# Interface edits in an antibody Fv against the thioesterase YigI

The binding site on YigI, a medium/long-chain acyl-CoA thioesterase from Bacillales, posed a problem of mixed chemistry. Its helices, strands and loops presented glutamates alongside arginines, interspersed with glutamine, threonine, proline and tyrosine. A binder had to accommodate both signs of charge and compensate the polar groups it removed from water.

Target sequence: MNDTKVQYLENVRQDFETSPFWTFAGLQTQKLEEGSVELYLPYRKEYDNVRGTIHGGIYMSVLDTTMGMLCRSLGSDDVMTIQMATQFLKPVKEEAVYSRASVINRSRSTALVEAKLFNEKDEMVAHCTATFKLK

Starting Fv: VH: EVQLVQSGAEVKKPGSSVKVSCKASGGTFSSYAYSWVRQAPGQGLEWMGAIIPRVGYTNYAQKFQGRVTITADESTSTAYMELSSLRSEDTAVYYCARGRFSTYAILYWGQGTLVTVSS VL: NFMLTQPHSVSESPGKTVTISCTRSSGSIKRYYVQWYQQRPGSAPTTVIYENDKRPSGVPDRFSGSIDSSSNSASLTISGLKTEDEADYYCQSLDGSFRYAVFGGGTKLTVL

Here is the predicted structure of the unmutated complex.
């Protein structure tokens, strides 16, 4: 990775990590490369739904952030979620989750992307496909 | 070039407060986390707390909760640490430090400020 | 909450390689980035490794960092030891909530 690409990815990371939502949610970057992003979310009791498992909205928040960061890693100055389709596969109780995102297909102004959410046993607990607008 | 320049050494009496300043140069001030780390004579490094000025978020180590206040003034690019109810055990060199937000990975250290608490 | 345990001291001859360990007592080391700081006597610390294995500009490549999930530890490795490497070395990481930084107790490196 050349110095210009390295600096660009550092700027992307800084933009996300200094955002209020990042600090509020408690996200942690585990990997950031062009076209490859992994995030980690340690468990907080505040994520629980009424059943004592992690709220589906938390799943979607992690997945959306991971895919947004992925789209920025491709070189776009600004990205916007157009649509997400999430399959909730397994409940998660009182444990951390981590996510991975990758590109399915990219056109000039849009990207079709996917993200997967895993529990600490490396079992997939959600799968998401999404369309992002690229600036 | 990045520099963190701290205010000068202070001698304080027990029960008083001290406020140490840390003026940052280089880069956008609010784009970093600013930590305060102290080191008592002959001892190791001890994290006191940090501020993320862009969001105004602060975290304090439990040992200092209620006695430490960390603030930042973006207009002057200066971070501050105030420690109240000083005791002789608070005699230490106090460092400001600048680095990553979510990891508190310190990349730049100030020169340190000696605070001596004596009766 | 948790501890980062370092050996109190290590020593090695010039030109040789030394490894300083940093063991995390709870939570998986792979999830909590580890930093390494060097402090010479009378001086402020300087950063030699951040985020497990990255070197700040100006730090020679003979300094390297690694993590080992099986021992739940991080390591700072210094190859080609020079007398100027004689210093105290501290590891640092985050607690399980990602809100608080914690330093290890420090390791005195003596270059004999």
């Amino acid at each position: 990775m050349n110095d210009t690409k390295v600096q660009y990815l550092e700027n992307v990371r800084q933009d996300f990590e200094t955002s209020p939502f990042w600090t509020f949610a408690g996200l942690q970057t585990q990997k950031l490369e062009e076209g490859s992003v992994e995030l980690y979310l340690p468990y907080r009791k505040e994520y629980d739904n009424v059943r004592g498992t992690i709220h589906g909205g938390i799943y979607m928040s992690v997945l959306d952030t991971t895919m947004g960061m992925l789209c920025r890693s491709l070189g776009s100055d600004d990205v916007m979620t157009i649509q997400m389709a999430t399959q909730f596969l397994k409940p998660v109780k009182e444990e951390a989750v981590y996510s991975r995102a990758s590109v399915i297909n990219r056109s000039r102004s849009t990207a079709l992307v996917e993200a997967k959410l895993f529990n600490e046993k490396d079992e997939m607990v959600a799968h998401c496909t999404a369309t992002f607008k690229l600036k | 070039e990045v520099q963190l320049v701290q205010s000068g050494a202070e001698v304080k009496k027990p029960g008083s407060s001290v406020k140490v300043s840390c003026k940052a140069s280089g880069g956008t001030f609010s784009s970093y986390a600013y930590s305060w780390v102290r080191q008592a004579p002959g001892q190791g490094l001890e994290w006191m707390g940090a501020i993320i000025p862009r969001v105004g978020y602060t975290n304090y180590a439990q040992k200092f909760q209620g006695r430490v206040t960390i603030t930042a003034d973006e207009s002057t690019s200066t971070a501050y640490m105030e420690l109240s109810s000083l005791r002789s055990e608070d005699t230490a060199v106090y460092y400001c430090a600048r680095g990553r937000f979510s990891t508190y990975a310190i990349l730049y250290w100030g020169q340190g400020t000696l605070v001596t608490v004596s009766s | 909450n948790f501890m980062l345990t370092q050996p109190h001291s290590v020593s090695e001859s010039p030109g040789k390689t030394v490894t300083i360990s940093c063991t995390r007592s709870s939570g998986s080391i792979k999830r909590y980035y580890v930093q390494w700081y060097q402090q010479r006597p009378g001086s402020a610390p300087t950063t030699v490794i951040y985020e497990n294995d990255k070197r700040p500009s100006g730090v020679p490549d003979r300094f390297s960092g690694s993590i080992d999930s099986s021992s739940n530890s991080a390591s700072l490795t210094i190859s080609g030891l020079k007398t100027e490497d004689e210093a105290d070395y501290y590891c640092q990481s985050l607690d399980g909530s990602f809100r608080y930084a914690v330093f290890g107790g420090g390791t005195k490196l003596t270059v004999l």

Binder residues are marked HC (heavy chain) or LC (light chain), with numbering sequential along each chain. All structures and binding effects reported here came from computation rather than experiment. Each mutant was compared with the parent sequence, meaning the best design at that point.

## LC R31->Q

LC R31, in CDR-L1, formed a salt bridge with target E38, hydrogen-bonded to target Q30 and lay against target Y40 and Y98. The LC R31->Q mutant was classified as strongly affinity-reducing in the prediction and was set aside.

No reliable binding pose emerged. Glutamine can hydrogen-bond but carries no charge, and without a pose it was unclear whether losing arginine or accommodating the amide was the difficulty.

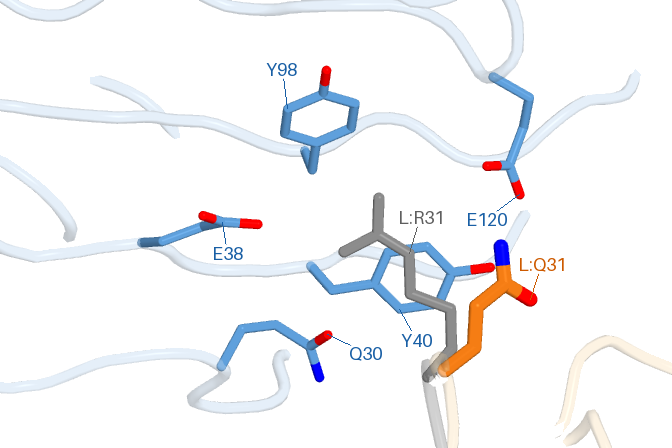
LC R31->Q is overlaid on the parent pose near target Q30, E38, Y40 and Y98, with the old side chain gray, the new one orange and target residues blue. Dashes in these pictures mark polar contacts in a single prediction; the text counts only contacts that most of the models share.

## LC R31->N

LC R31->N placed a shorter amide at the position that had reached target Q30, E38, Y40 and Y98. Predicted engagement of the target waned sharply, and the parent sequence was retained.

This mutant could not be placed with confidence either. Both amides appeared unsuitable in this background, although that did not establish a need for arginine itself.

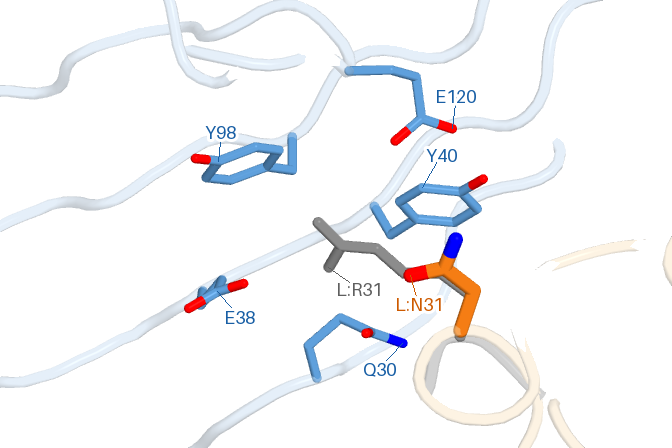
LC R31->N is overlaid on the parent pose beside target Q30, E38, Y40 and Y98.

## HC R54->L + LC Y33->N

HC R54, in CDR-H2, rested against target T18 and hydrogen-bonded to it, while LC Y33, in CDR-L1, hydrogen-bonded to the backbone of target T29. The binder with HC R54->L + LC Y33->N was expected to bind far less avidly than the parent sequence, and neither edit was kept.

The bound arrangement was uncertain. Leucine has no side-chain hydrogen-bond donor and asparagine lacks the reach of tyrosine, so either edit, or both, could have contributed.

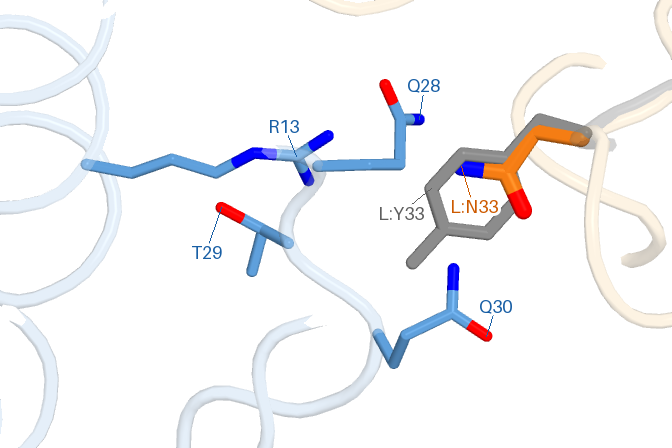
LC Y33->N is superimposed on the parent pose with target R13, Q28, T29 and Q30.

## LC S97->M

LC S97, in CDR-L3, only grazed target R44. Carrying LC S97->M, the binder was predicted to attach much less firmly, so serine stayed.

There was no dependable model of the complex, and the marginal contact of serine did not explain so large an effect.

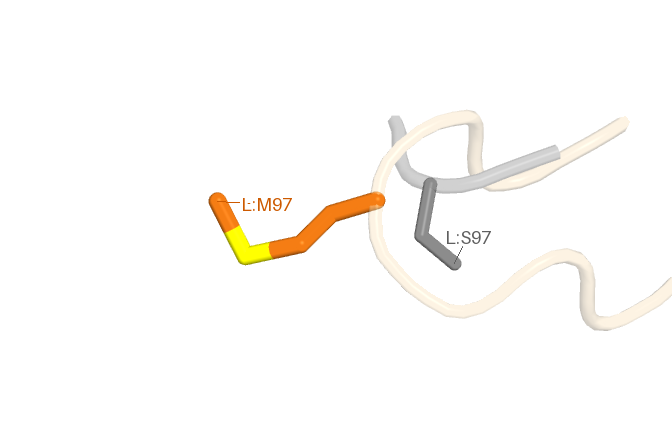
LC S97->M is overlaid on the parent pose, with no target residue near enough to be drawn.

## HC R100->W

HC R100, in CDR-H3, formed a salt bridge with target E10 while lying against the like-charged target R13. When HC R100->W was introduced into the parent sequence, computed binding declined steeply, and the edit was dropped.

The placement of this mutant was unreliable. Tryptophan would remove the repulsion, but the lost charge pairing or the bulk of a rigid ring against this polar helix may have cost more.

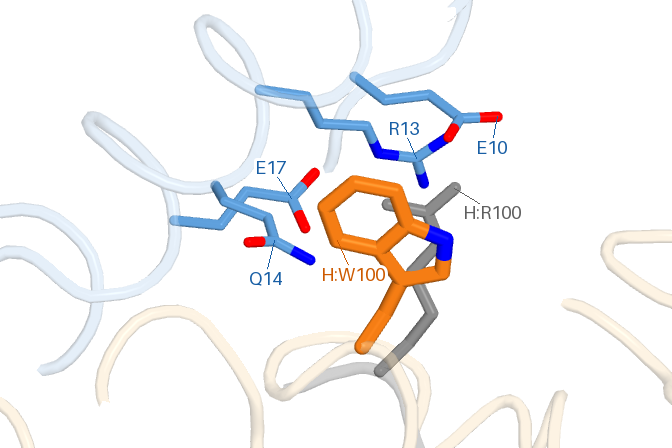
HC R100->W is shown with target E10, R13, Q14 and E17.

## HC Y57->N

HC Y57, in CDR-H2, leaned on the helical target residue T23. For predicted binding, HC Y57->N was highly detrimental, and tyrosine was retained.

No trustworthy pose was obtained. A small, polar asparagine probably could not replace the broad surface that the ring offered the threonine.

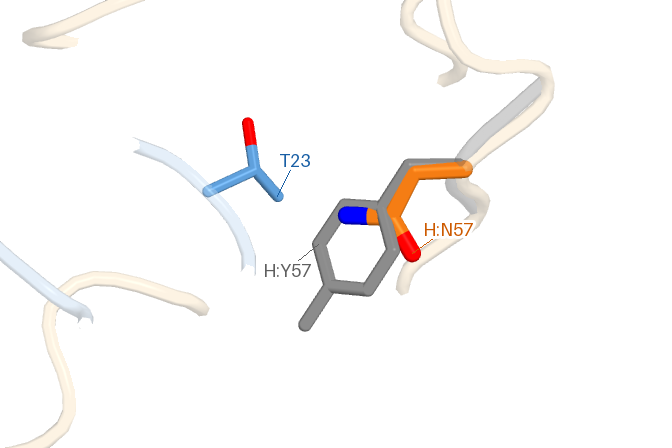
HC Y57->N is superimposed on the parent pose next to target T23.

## HC R54->F

HC R54->F put an aromatic ring in place of the arginine that packed against target T18 and hydrogen-bonded to it. The prediction classed this mutant as strongly affinity-reducing, leaving the parent sequence unchanged.

Its contacts could not be assigned with confidence. Phenylalanine offers packing surface but no hydrogen-bond donor, suggesting that bulk alone was insufficient here.

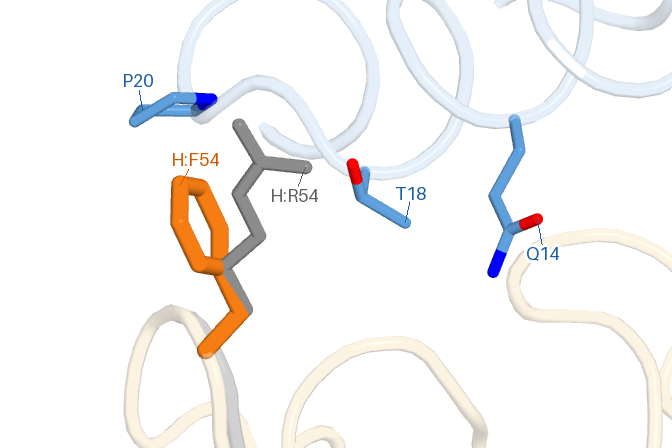
HC R54->F is overlaid on the parent pose near target Q14, T18 and P20.

## LC S28->R

LC S28, in CDR-L1, had no consistent contact with the target. Modelled engagement by the LC S28->R variant intensified, and it became the parent sequence.

LC R28 formed a salt bridge with E120 in a target loop, presumably because the long cationic side chain spanned a gap that serine could not. The gain came despite the loss of HC V55 packing against target P20 and of the hydrogen bond from LC Y33 to the target T29 backbone.

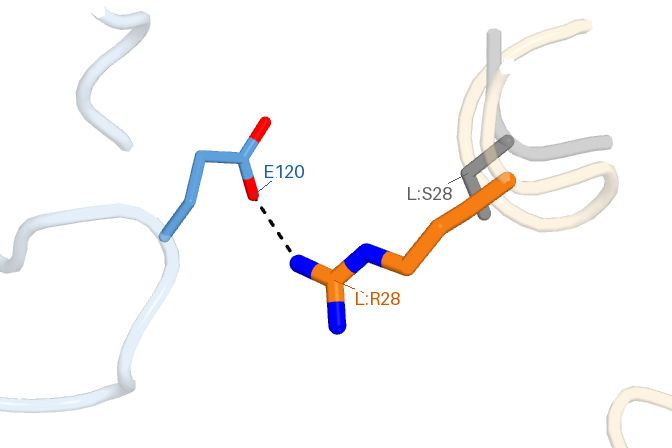
LC S28->R is shown with target E120.

## LC F98->G

LC F98, in CDR-L3, sat against target Q28, Y40 and P42. The binder with LC F98->G was expected to bind far more avidly than the parent sequence, and the edit was carried forward with LC S28->R.

Glycine merely brushed target Q28, P42 and R44. Elsewhere, however, LC Y32 now packed against target Y40, HC V55 regained target P20, and LC Y33 recovered its bond to the target T29 backbone. The phenyl ring may have held neighboring loops away from the target despite its own contacts, or glycine may have let CDR-L3 adopt a better-fitting shape.

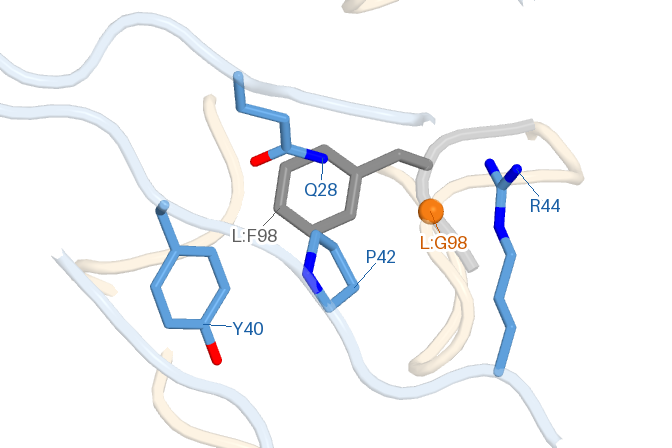
LC F98->G is shown among target Q28, Y40, P42 and R44.

## HC R54->M

HC R54 still provided both packing and a hydrogen bond at target T18. Carrying HC R54->M, the binder was predicted to attach less firmly, and arginine was kept.

Methionine preserved the packing but not the hydrogen bond. Together with the phenylalanine result and the less clear-cut leucine double mutant, this suggested that the polar end of arginine mattered.

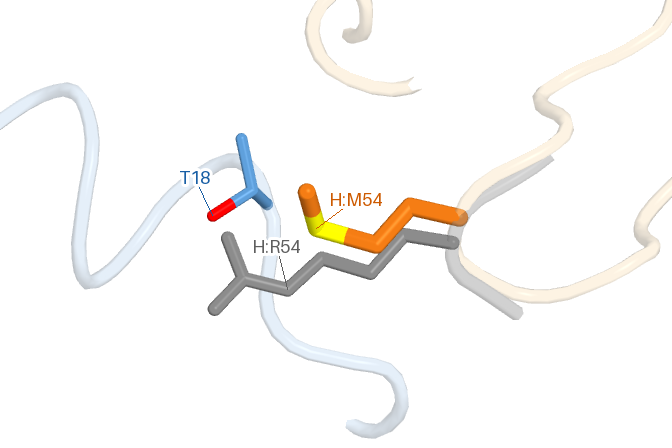
HC R54->M is shown beside target T18.

## LC R99->Y

LC R99, in CDR-L3, formed a salt bridge with target E46 and lay against target R44 despite their shared charge. When LC R99->Y entered the parent sequence, modelled binding declined greatly, and the edit was discarded.

Tyrosine kept the packing against target R44 and added a hydrogen bond to it, but the salt bridge disappeared. Pairing with the glutamate apparently outweighed both the new bond and the relief from repulsion.

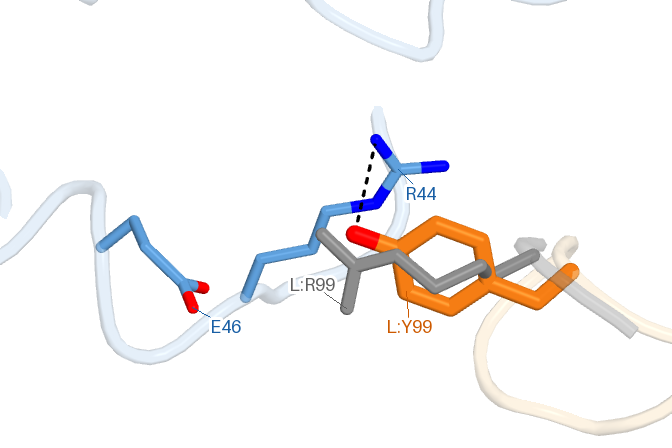
LC R99->Y is shown with target R44 and E46.

## LC R31->G

In the current parent sequence, LC R31 retained its side-chain contacts with target Q30, E38, Y40 and Y98, and also made a backbone hydrogen bond to target Q30. For computed binding, LC R31->G was roughly neutral, and the parent sequence stood.

Glycine kept the backbone bond. Meanwhile, LC R28 gained packing against target E120, and LC Y33 gained a hydrogen bond to the target Q30 backbone. These contacts may have offset the missing side chain. Because the amides were tested before LC S28->R and LC F98->G, their much poorer results could have reflected the background, the substituted residue or both.

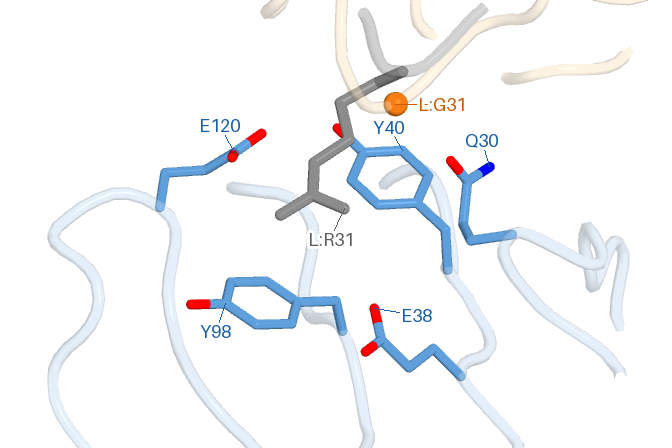
LC R31->G is shown with target Q30, E38, Y40, Y98 and E120.

## HC F101->A + LC S97->E

HC F101, in CDR-H3, rested on target E17 and T18, while LC S97 by now made a backbone hydrogen bond to target R44. The HC F101->A + LC S97->E mutant was classified by prediction as affinity-enhancing, and both edits joined the parent sequence.

LC E97 kept the backbone bond and packed against target R44, a plausible charge match although no salt bridge was seen. HC A101 made only faint contact with target E17 and T18. In CDR-H2, HC I52 gained packing against target T18, HC V55 reached target S19, and HC R54 hydrogen-bonded to the target D15 backbone. Removing the ring may have let that loop settle closer, but neither edit was tested alone, so the credit could not be divided.

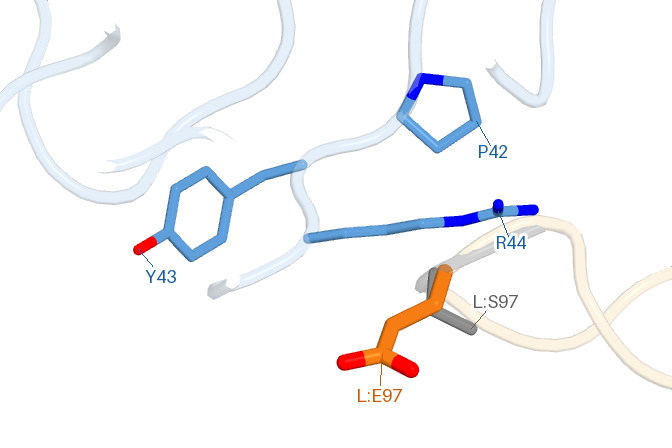
LC S97->E is shown with target P42, Y43 and R44.

## HC A101->L

HC A101->L enlarged the side chain that skimmed target E17 and T18. Predicted engagement of the target waned, and alanine was retained.

Leucine only grazed target T23. HC S102 gained a hydrogen bond to target E17, but the newly acquired contacts of HC I52, HC R54 and HC V55 vanished. Those contacts had also been absent with phenylalanine, supporting the inference that bulk here hindered the approach of CDR-H2.

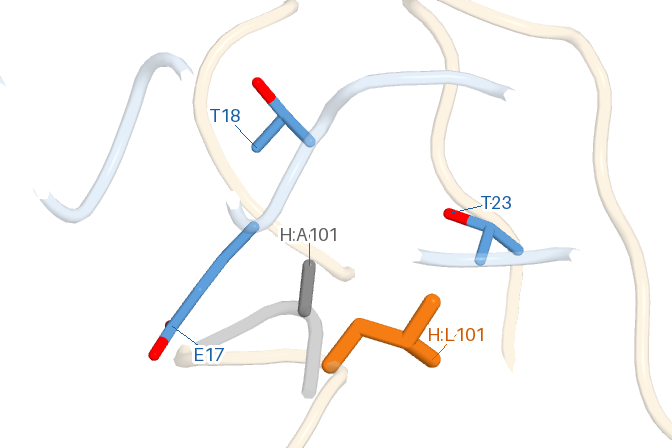
HC A101->L is shown near target E17, T18 and T23.

## HC F101->A + LC S28->R + LC S97->E + LC F98->G

The best design of the series combined these edits and was predicted to bind far more strongly than the starting Fv. Its interface was modelled with confidence.

Final Fv: VH: EVQLVQSGAEVKKPGSSVKVSCKASGGTFSSYAYSWVRQAPGQGLEWMGAIIPRVGYTNYAQKFQGRVTITADESTSTAYMELSSLRSEDTAVYYCARGRASTYAILYWGQGTLVTVSS VL: NFMLTQPHSVSESPGKTVTISCTRSSGRIKRYYVQWYQQRPGSAPTTVIYENDKRPSGVPDRFSGSIDSSSNSASLTISGLKTEDEADYYCQSLDGEGRYAVFGGGTKLTVL

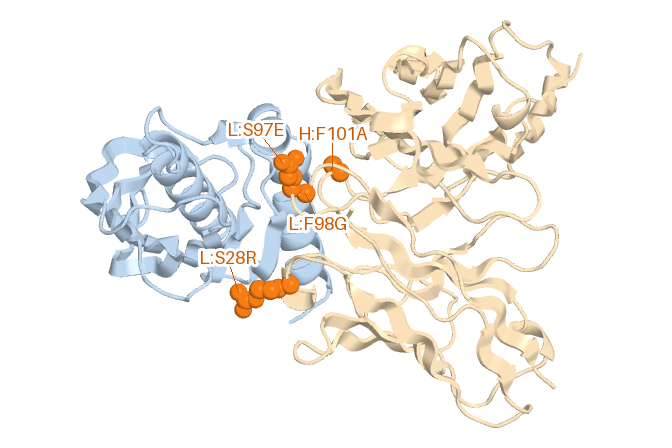
The whole final complex is shown with the target pale blue, the binder pale orange and the side chains that differ from the start as orange spheres.

The predictions favored arginines that reached target glutamates: HC R100 at target E10, LC R99 at target E46 and LC R28 at target E120. In CDR-H2, they favored a long hydrogen-bond donor at HC 54 for target T18 and an aromatic ring at HC 57 for target T23. Small residues were preferred at LC 98 and probably HC 101, apparently giving neighboring loops room to engage. Glutamate at LC 97 was compatible with target R44, though its separate value remained unknown, and the LC R31 side chain was dispensable in the later background.

The changes to avoid were nonpolar replacements at HC 54, a small amide at HC 57, bulk at LC 98 or HC 101 and, at least in the starting background, amides at LC 31 or methionine at LC 97. The predictions also disfavored trading the salt bridges of HC R100 or LC R99 for aromatic rings, even though each arginine lay beside a like charge on the target.